Client: A methionine in one of the target's loops marks this site, offering a flexible, greasy side chain beside a helix. The target is the bacterial UPF0102 protein H8696_03905, and my starting design is a 92-residue minibinder.

Target sequence: MSRMLKDVGDRGEALAAAYLESKGCRILARNFRTKMGELDIVAQEPGNRVVFVEVKTRRGNLYGSGAEAVTAAKQRHLLLAAEVFLSQRKLWDLPMRFDVVEITWRGDEPLIRHIENAFGA

Starting design: SKILDRADRLLKEFRRDNPDLAGNKKEFLKQLVPFLKEKLGIDSNEDALYLVVLLFRRYPKEFGPEFGEAVVDYINNDLDEDDVDAFFDIIN

Co-folded model of the target and the binder:
Amino acid sequence: MSRMLKDVGDRGEALAAAYLESKGCRILARNFRTKMGELDIVAQEPGNRVVFVEVKTRRGNLYGSGAEAVTAAKQRHLLLAAEVFLSQRKLWDLPMRFDVVEITWRGDEPLIRHIENAFGA
Amino acid sequence: SKILDRADRLLKEFRRDNPDLAGNKKEFLKQLVPFLKEKLGIDSNEDALYLVVLLFRRYPKEFGPEFGEAVVDYINNDLDEDDVDAFFDIIN
């Protein structure tokens, strides 16, 4: 992975984490890796709900790969990864959901779109 | 969803027909997955396990932390490497 692409992704994820904190969430984990894949951000709302956040980034136009929906295959993998997280942290009894935070960069200006309950059961 | 509702009825049937498995969550899961695959026409363990997770979360009082631990054990020890490799290929 090139350093430049990693830096752009890291900026988007850091911005998403700060955004979630500004909404009152506590960040429980970032880049949590499992055999089923990586959870970008795991956050907890003030009411104890665990929120698994997929961060998508794109640049400069109305069309881009970052704006597209999370595929059915990815949704399945993320649910299984979430079960690993919940088991390791002993959080099975808390409600959970999956959100998408979409970041569109127009130069250095970010536009954040938060899609709550973007997929799940 | 229609498939989750079908899986729900099959789970109830499976539990009724296999009461001896209630004390062994790992074995319960290892036998439930192929049962669902056969009854629902699902070809992958991963897809069947996904349905199992959705069912367990539908009934959290009945399927508490020991079932979550069984799911993790299944992921680590019983999913084949082709499923895991394909997932990492997608992410990278």

Consultant: Every structure and binding effect here is computed, with nothing measured. In the starting model, the binder's third helix lies along the target's Arg76, His77, Leu79, Leu80 and Glu83. Its fourth helix and the following loop reach that methionine, Met36, along with the target's Lys35, Val84 and Trp92.

Client: What do E46G and V53T do in the binder's third helix?

Consultant: The pair ranks far worse and is dropped. The binder's Glu46 rested on the target's Met36 and hydrogen-bonded to its His77, while Val53 sat against the target's Leu79, Leu80 and Glu83. Glycine removes a side chain and threonine brings a hydroxyl to a greasy patch. Either could hurt, but the variant has no reliable pose to examine.

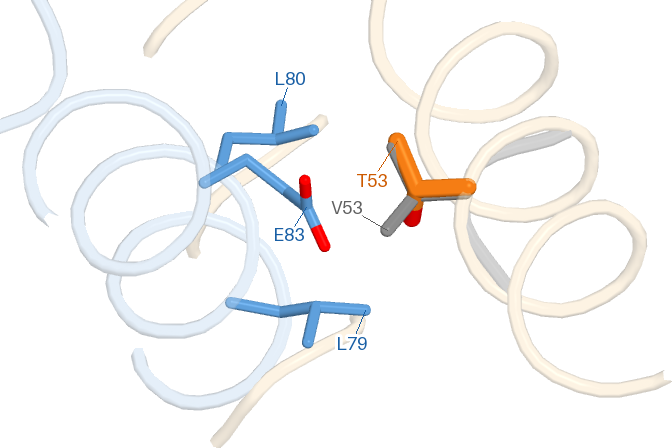
V53T laid onto the earlier pose near the target's Leu79, Leu80 and Glu83, with the old side chain gray, the new one orange and target residues blue. The close-ups each come from a single predicted structure, whose polar contacts are dashed; only those that persist from model to model count as bonds in the text.

Client: What about L54I with P65W?

Consultant: The ranking hardly moves, so neither is kept. Ile54 only grazes the target's Leu79, where leucine packed against it. In the binder's fourth helix, Trp65 meets the target's Trp92 as proline did, so the larger ring finds no new partner.

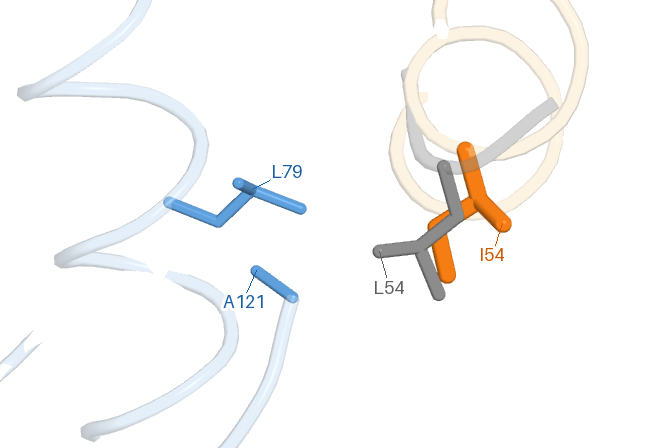
L54I with the target's Leu79 and Ala121.

Client: And I75D with L79Y?

Consultant: That variant is a far poorer predicted binder, so the starting design stays. The binder's Ile75 touched the target's Lys35, Met36 and Leu80, and its own loop residue Leu79 also leaned on Met36. Burying aspartate there is probably costly, and tyrosine may crowd the loop, but no dependable pose emerges and the effects cannot be separated.

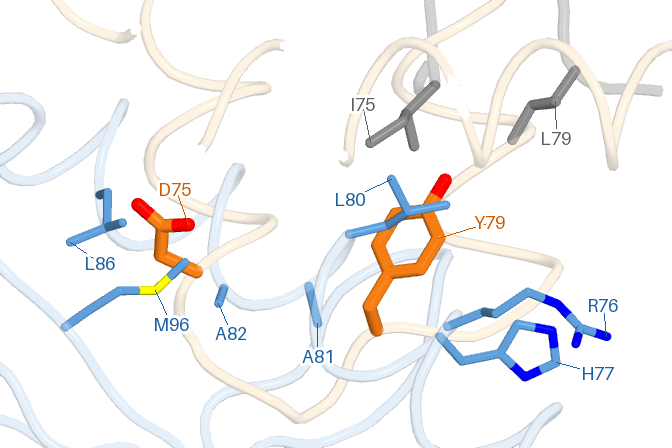
I75D and L79Y laid onto the earlier pose, with target residues including Arg76, His77 and Leu80.

Client: How does I90H fare, near the binder's end?

Consultant: It comes out ahead in the prediction, giving a new best design so far. Neither isoleucine nor histidine at this loop position holds a steady contact with the target, so the contacts leave the gain unexplained.

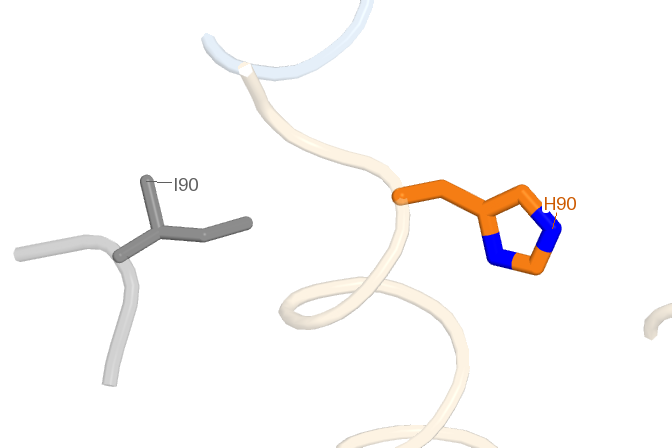
I90H with the old binder laid onto the new pose and no target residue close enough to draw.

Client: With His90 in place, what about E46H and L54Y?

Consultant: Together they are predicted to bind far worse and are discarded. The binder's His46 merely brushes the target's His77 and Leu80, giving up glutamate's hydrogen bond and its packing on Met36. Tyr54 rests on the target's Ala121, where leucine rested on Leu79. Either loss might loosen the third helix.

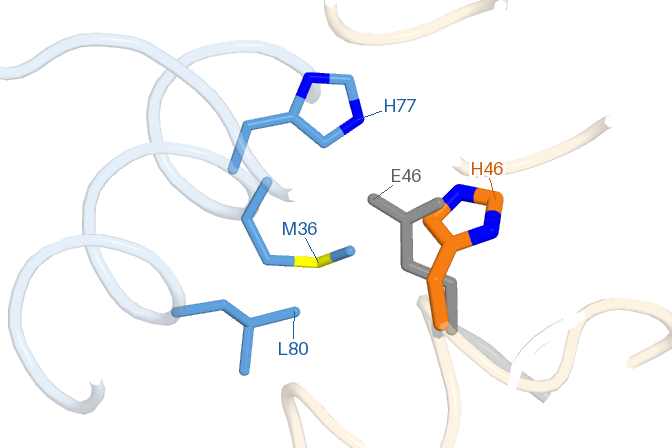
E46H with the target's Met36, His77 and Leu80.

Client: What does E69H do in the fourth helix?

Consultant: It ranks worse and is left out. The binder's Glu69 lightly touched the target's Ser87 and Trp92, and histidine keeps only the touch on Ser87. Such faint contacts do not clearly explain the drop.

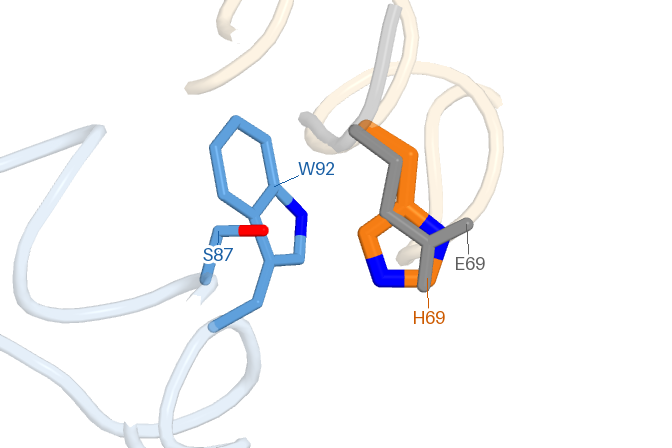
E69H with the target's Ser87 and Trp92.

Client: And E69S with L79I?

Consultant: This round comes out level in the prediction, and neither is adopted. The binder's Ser69 also just grazes the target's Ser87. Ile79 keeps the packing on the target's Met36 and adds a backbone hydrogen bond to Lys35, which the binder's Glu81 now touches too. Meanwhile Glu46 loses its bond to the target's His77, so gains and losses may cancel.

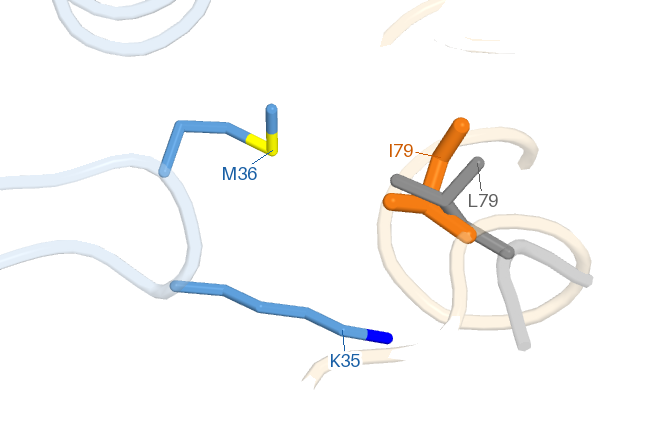
L79I with the target's Lys35 and Met36.

Client: What happens with V72H?

Consultant: It is predicted to bind about as well, so valine stays. The binder's His72 retains valine's contact with the target's Val84, reaches Gln88 and hydrogen-bonds to Ser87. The binder's Leu54 also picks up the target's Ala121. The new polar bond may only repay the cost of displacing water.

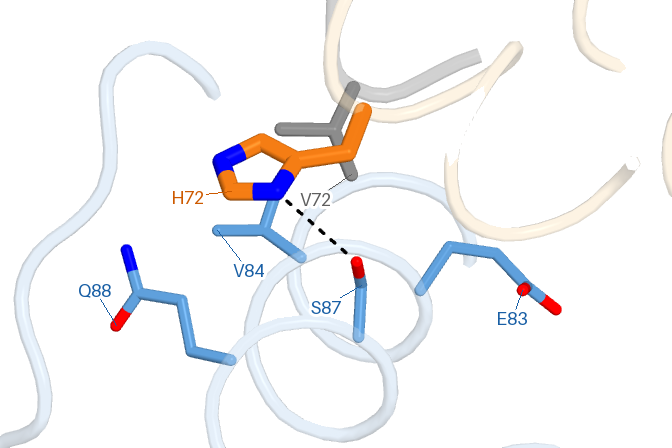
V72H with the target's Glu83, Val84, Ser87 and Gln88.

Client: How about E46W with V53Y?

Consultant: They fall far behind in the prediction and are set aside. The binder's Glu46 had its contacts with the target's Met36 and His77, and Val53 fitted against the target's Leu79 and Glu83. Large rings may not fit there, though the model finds no convincing arrangement to show it.

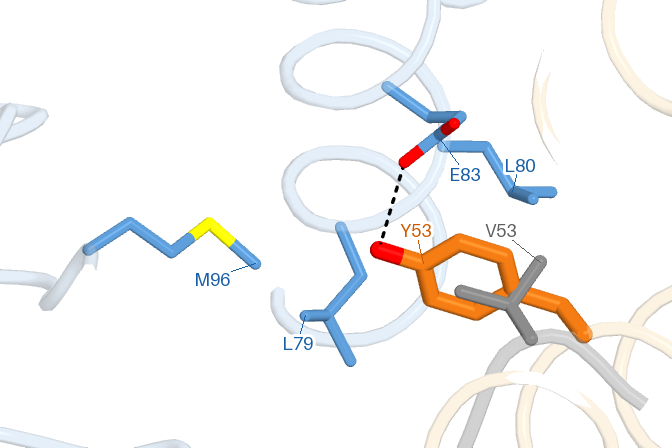
V53Y with the target's Leu79, Leu80, Glu83 and Met96.

Client: What about G68R and V84F?

Consultant: This is a better predicted binder, and both join the best design so far. The binder's Gly68 barely reached the target's Glu83 and Ser87. Arginine forms a salt bridge with Glu83, which the binder's Arg57 gives up, and lies against the target's Trp92. Position 84, in the binder's fifth helix, has no steady contact just before or after the substitution. Arginine suits an acid beside an aromatic ring, but its share of the gain is not isolated.

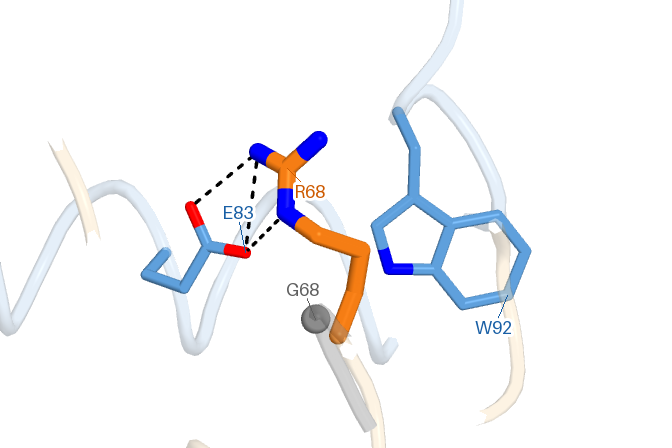
G68R with the target's Glu83 and Trp92.

Client: On that background, what do R57Y and I75L do?

Consultant: They rank far worse and are not retained. The binder's Arg57 packed on the target's Met96. Tyrosine keeps that, adds the target's Leu79 and Ala121, and hydrogen-bonds to Glu83. Leu75 still meets the target's Met36 and Leu80 but loses its Val84. The pose also shifts, breaking the binder's Glu46 from the target's His77 and its Leu49 from Leu80. The local gains seem to come at the expense of the wider fit.

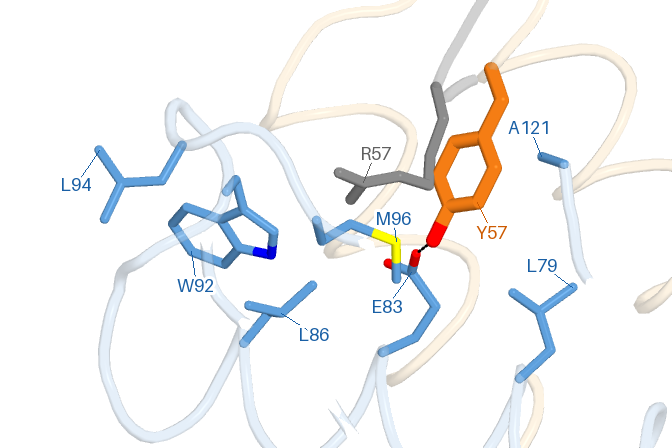
R57Y with target residues including Leu79, Glu83, Met96 and Ala121.

Client: And N45Q with N76Y?

Consultant: The pair is predicted to bind better, and both enter the best design so far. The binder's position 45 has no lasting target contact either way. Its Asn76 made a backbone hydrogen bond with the target's Lys35. Tyr76 bonds to that lysine's backbone and also packs on Lys35 and the target's Val84, while the binder's Ile75 gains packing and a backbone bond with Lys35. A firmer hold on this loop is a plausible reason, although Gln45 could contribute.

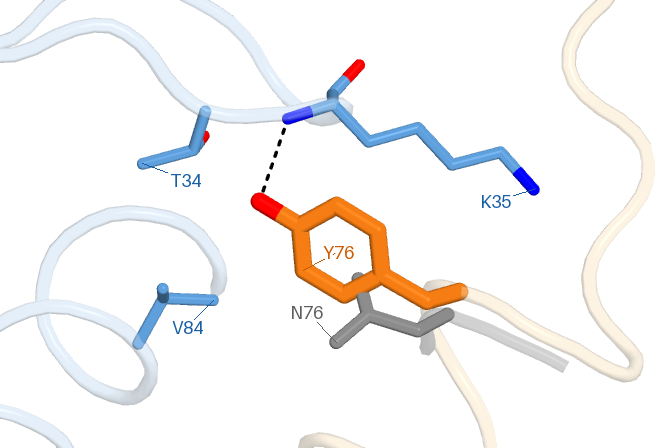
N76Y with the target's Thr34, Lys35 and Val84.

Client: What comes of Y50W with L79A?

Consultant: The result is a far poorer predicted binder, and both are dropped. The binder's Trp50 covers the target's Arg76 and Leu79 as tyrosine did. Ala79, however, barely reaches the target's Lys35, whereas leucine made a backbone bond to it and packed on Met36. The binder's Arg57 regains its salt bridge, but Leu49 loses the target's Leu80 and Val71 loses Glu83.

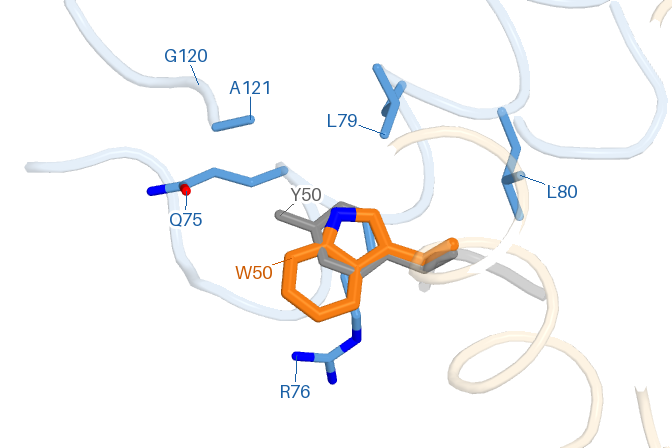
Y50W with target residues including Arg76, Leu79 and Ala121.

Client: And L79A alone?

Consultant: It ranks worse, though less severely than the pair, so leucine remains. Alanine keeps no steady contact with the target's Lys35 or Met36, and the binder's Val71 again leaves the target's Glu83. This suggests that the binder's loop needs a longer hydrophobic side chain to reach the methionine.

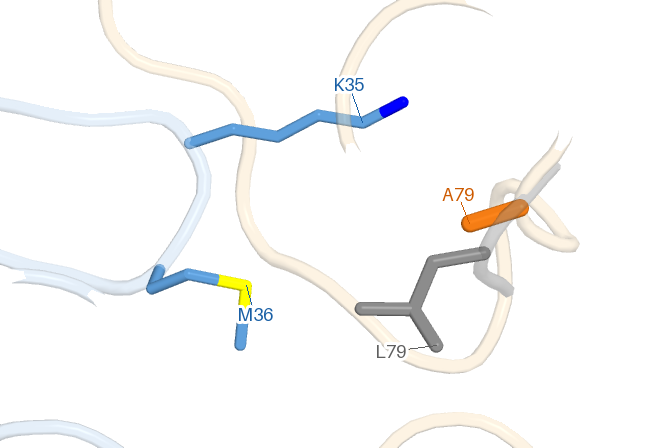
L79A with the target's Lys35 and Met36.

Client: What does N92H do at the binder's tip?

Consultant: Predicted binding is essentially unchanged, and asparagine stays. Neither side chain engages the target steadily. The binder's Val71 loses the target's Glu83 here too, so that contact appears dispensable.

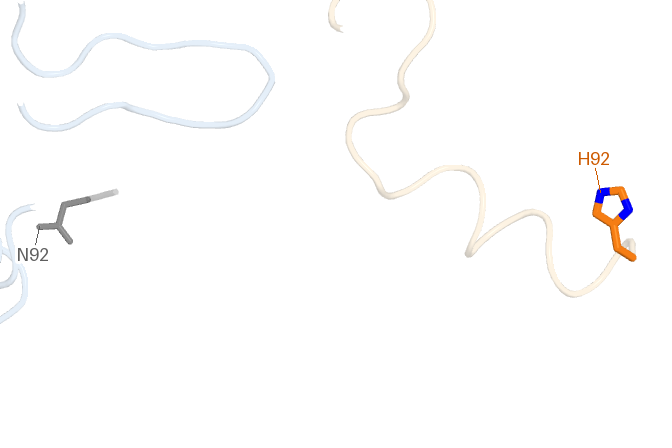
N92H with the old binder laid onto the new pose and no target residue near enough to draw.

Client: What about Y76F with E81A?

Consultant: That variant comes out far behind in the prediction and is discarded. The binder's Phe76 still packs on the target's Lys35 and Val84 but lacks the hydroxyl that bonded to the lysine's backbone. Ala81 loses glutamate's contact with Lys35 and removes a negative charge near it. Both take something from the same lysine, and either or both may be responsible.

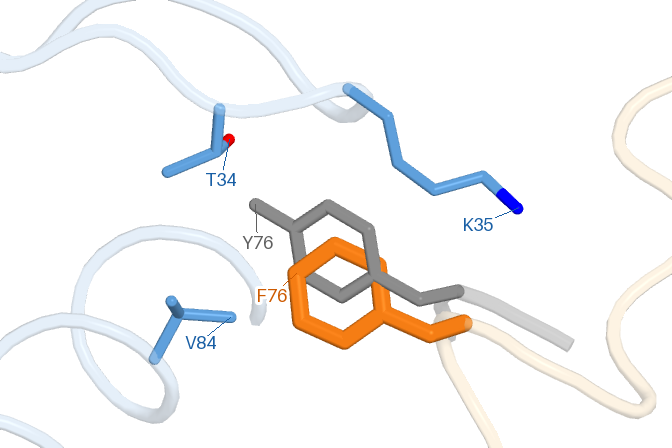
Y76F with the target's Thr34, Lys35 and Val84.

Client: And Y50W with L54V?

Consultant: It ranks about the same, so neither is taken up. The binder's Trp50 keeps the target's Arg76 and Leu79 and adds Ala121, while the shorter Val54 only skims the target's Leu79 and Ala121, which leucine packed against. The bigger ring may cover what valine vacates.

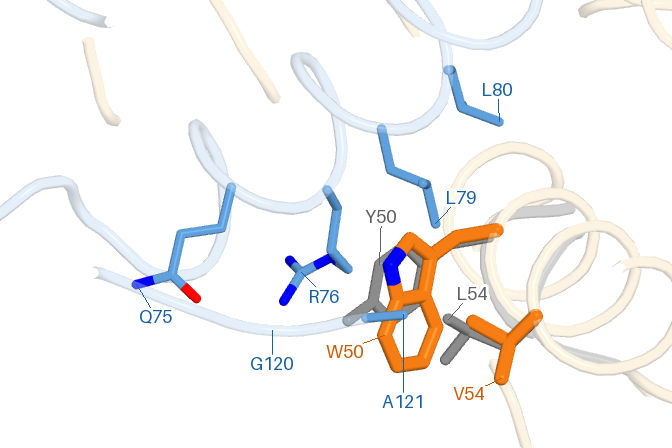
Y50W and L54V with target residues including Arg76, Leu79 and Ala121.

Client: Which design is best overall?

Consultant: The one carrying N45Q, G68R, N76Y, V84F and I90H. It is predicted to bind far better than the start, with a confidently modelled interface in which the binder's Phe84 now packs on the target's Lys35 and Met36.

Final design: SKILDRADRLLKEFRRDNPDLAGNKKEFLKQLVPFLKEKLGIDSQEDALYLVVLLFRRYPKEFGPEFREAVVDYIYNDLDEDDFDAFFDHIN

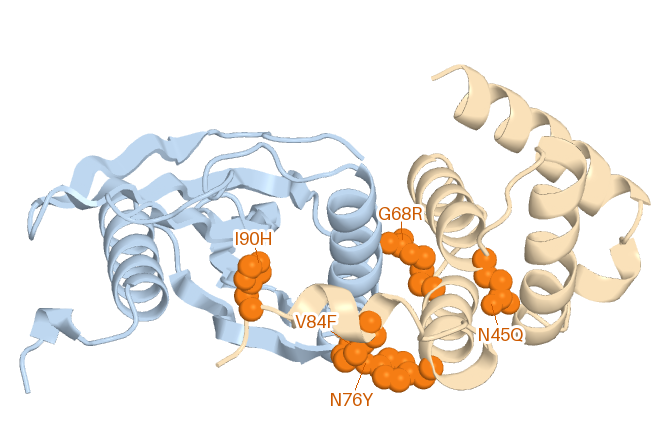
The whole final complex, with the target pale blue, the binder pale orange and side chains that differ from the start as orange spheres.

Client: So what does this target want from a binder?

Consultant: The predictions favor a close hold on the target's Lys35 and Met36. The binder supplies hydrophobic side chains at Ile75, Leu79 and Phe84, a hydrogen-bonding ring at Tyr76 and an acid at Glu81.

Along the target's helix, they favor the binder's Leu49, Tyr50 and compact Val53 over the target's Leu79 and Leu80. Complementary polar groups flank that patch: the binder's Glu46 meets the target's His77, Asp47 meets Arg76, and Arg68 meets Glu83 while resting on Trp92.

They disfavor alanine at the binder's position 79 and histidine at 69. The pairs that alter Glu46, Val53, Arg57, Ile75, Tyr76 or Glu81 in the binder all rank far worse, though individual blame is uncertain. Extra contacts alone do not ensure better predicted binding, especially when they disturb the existing fit.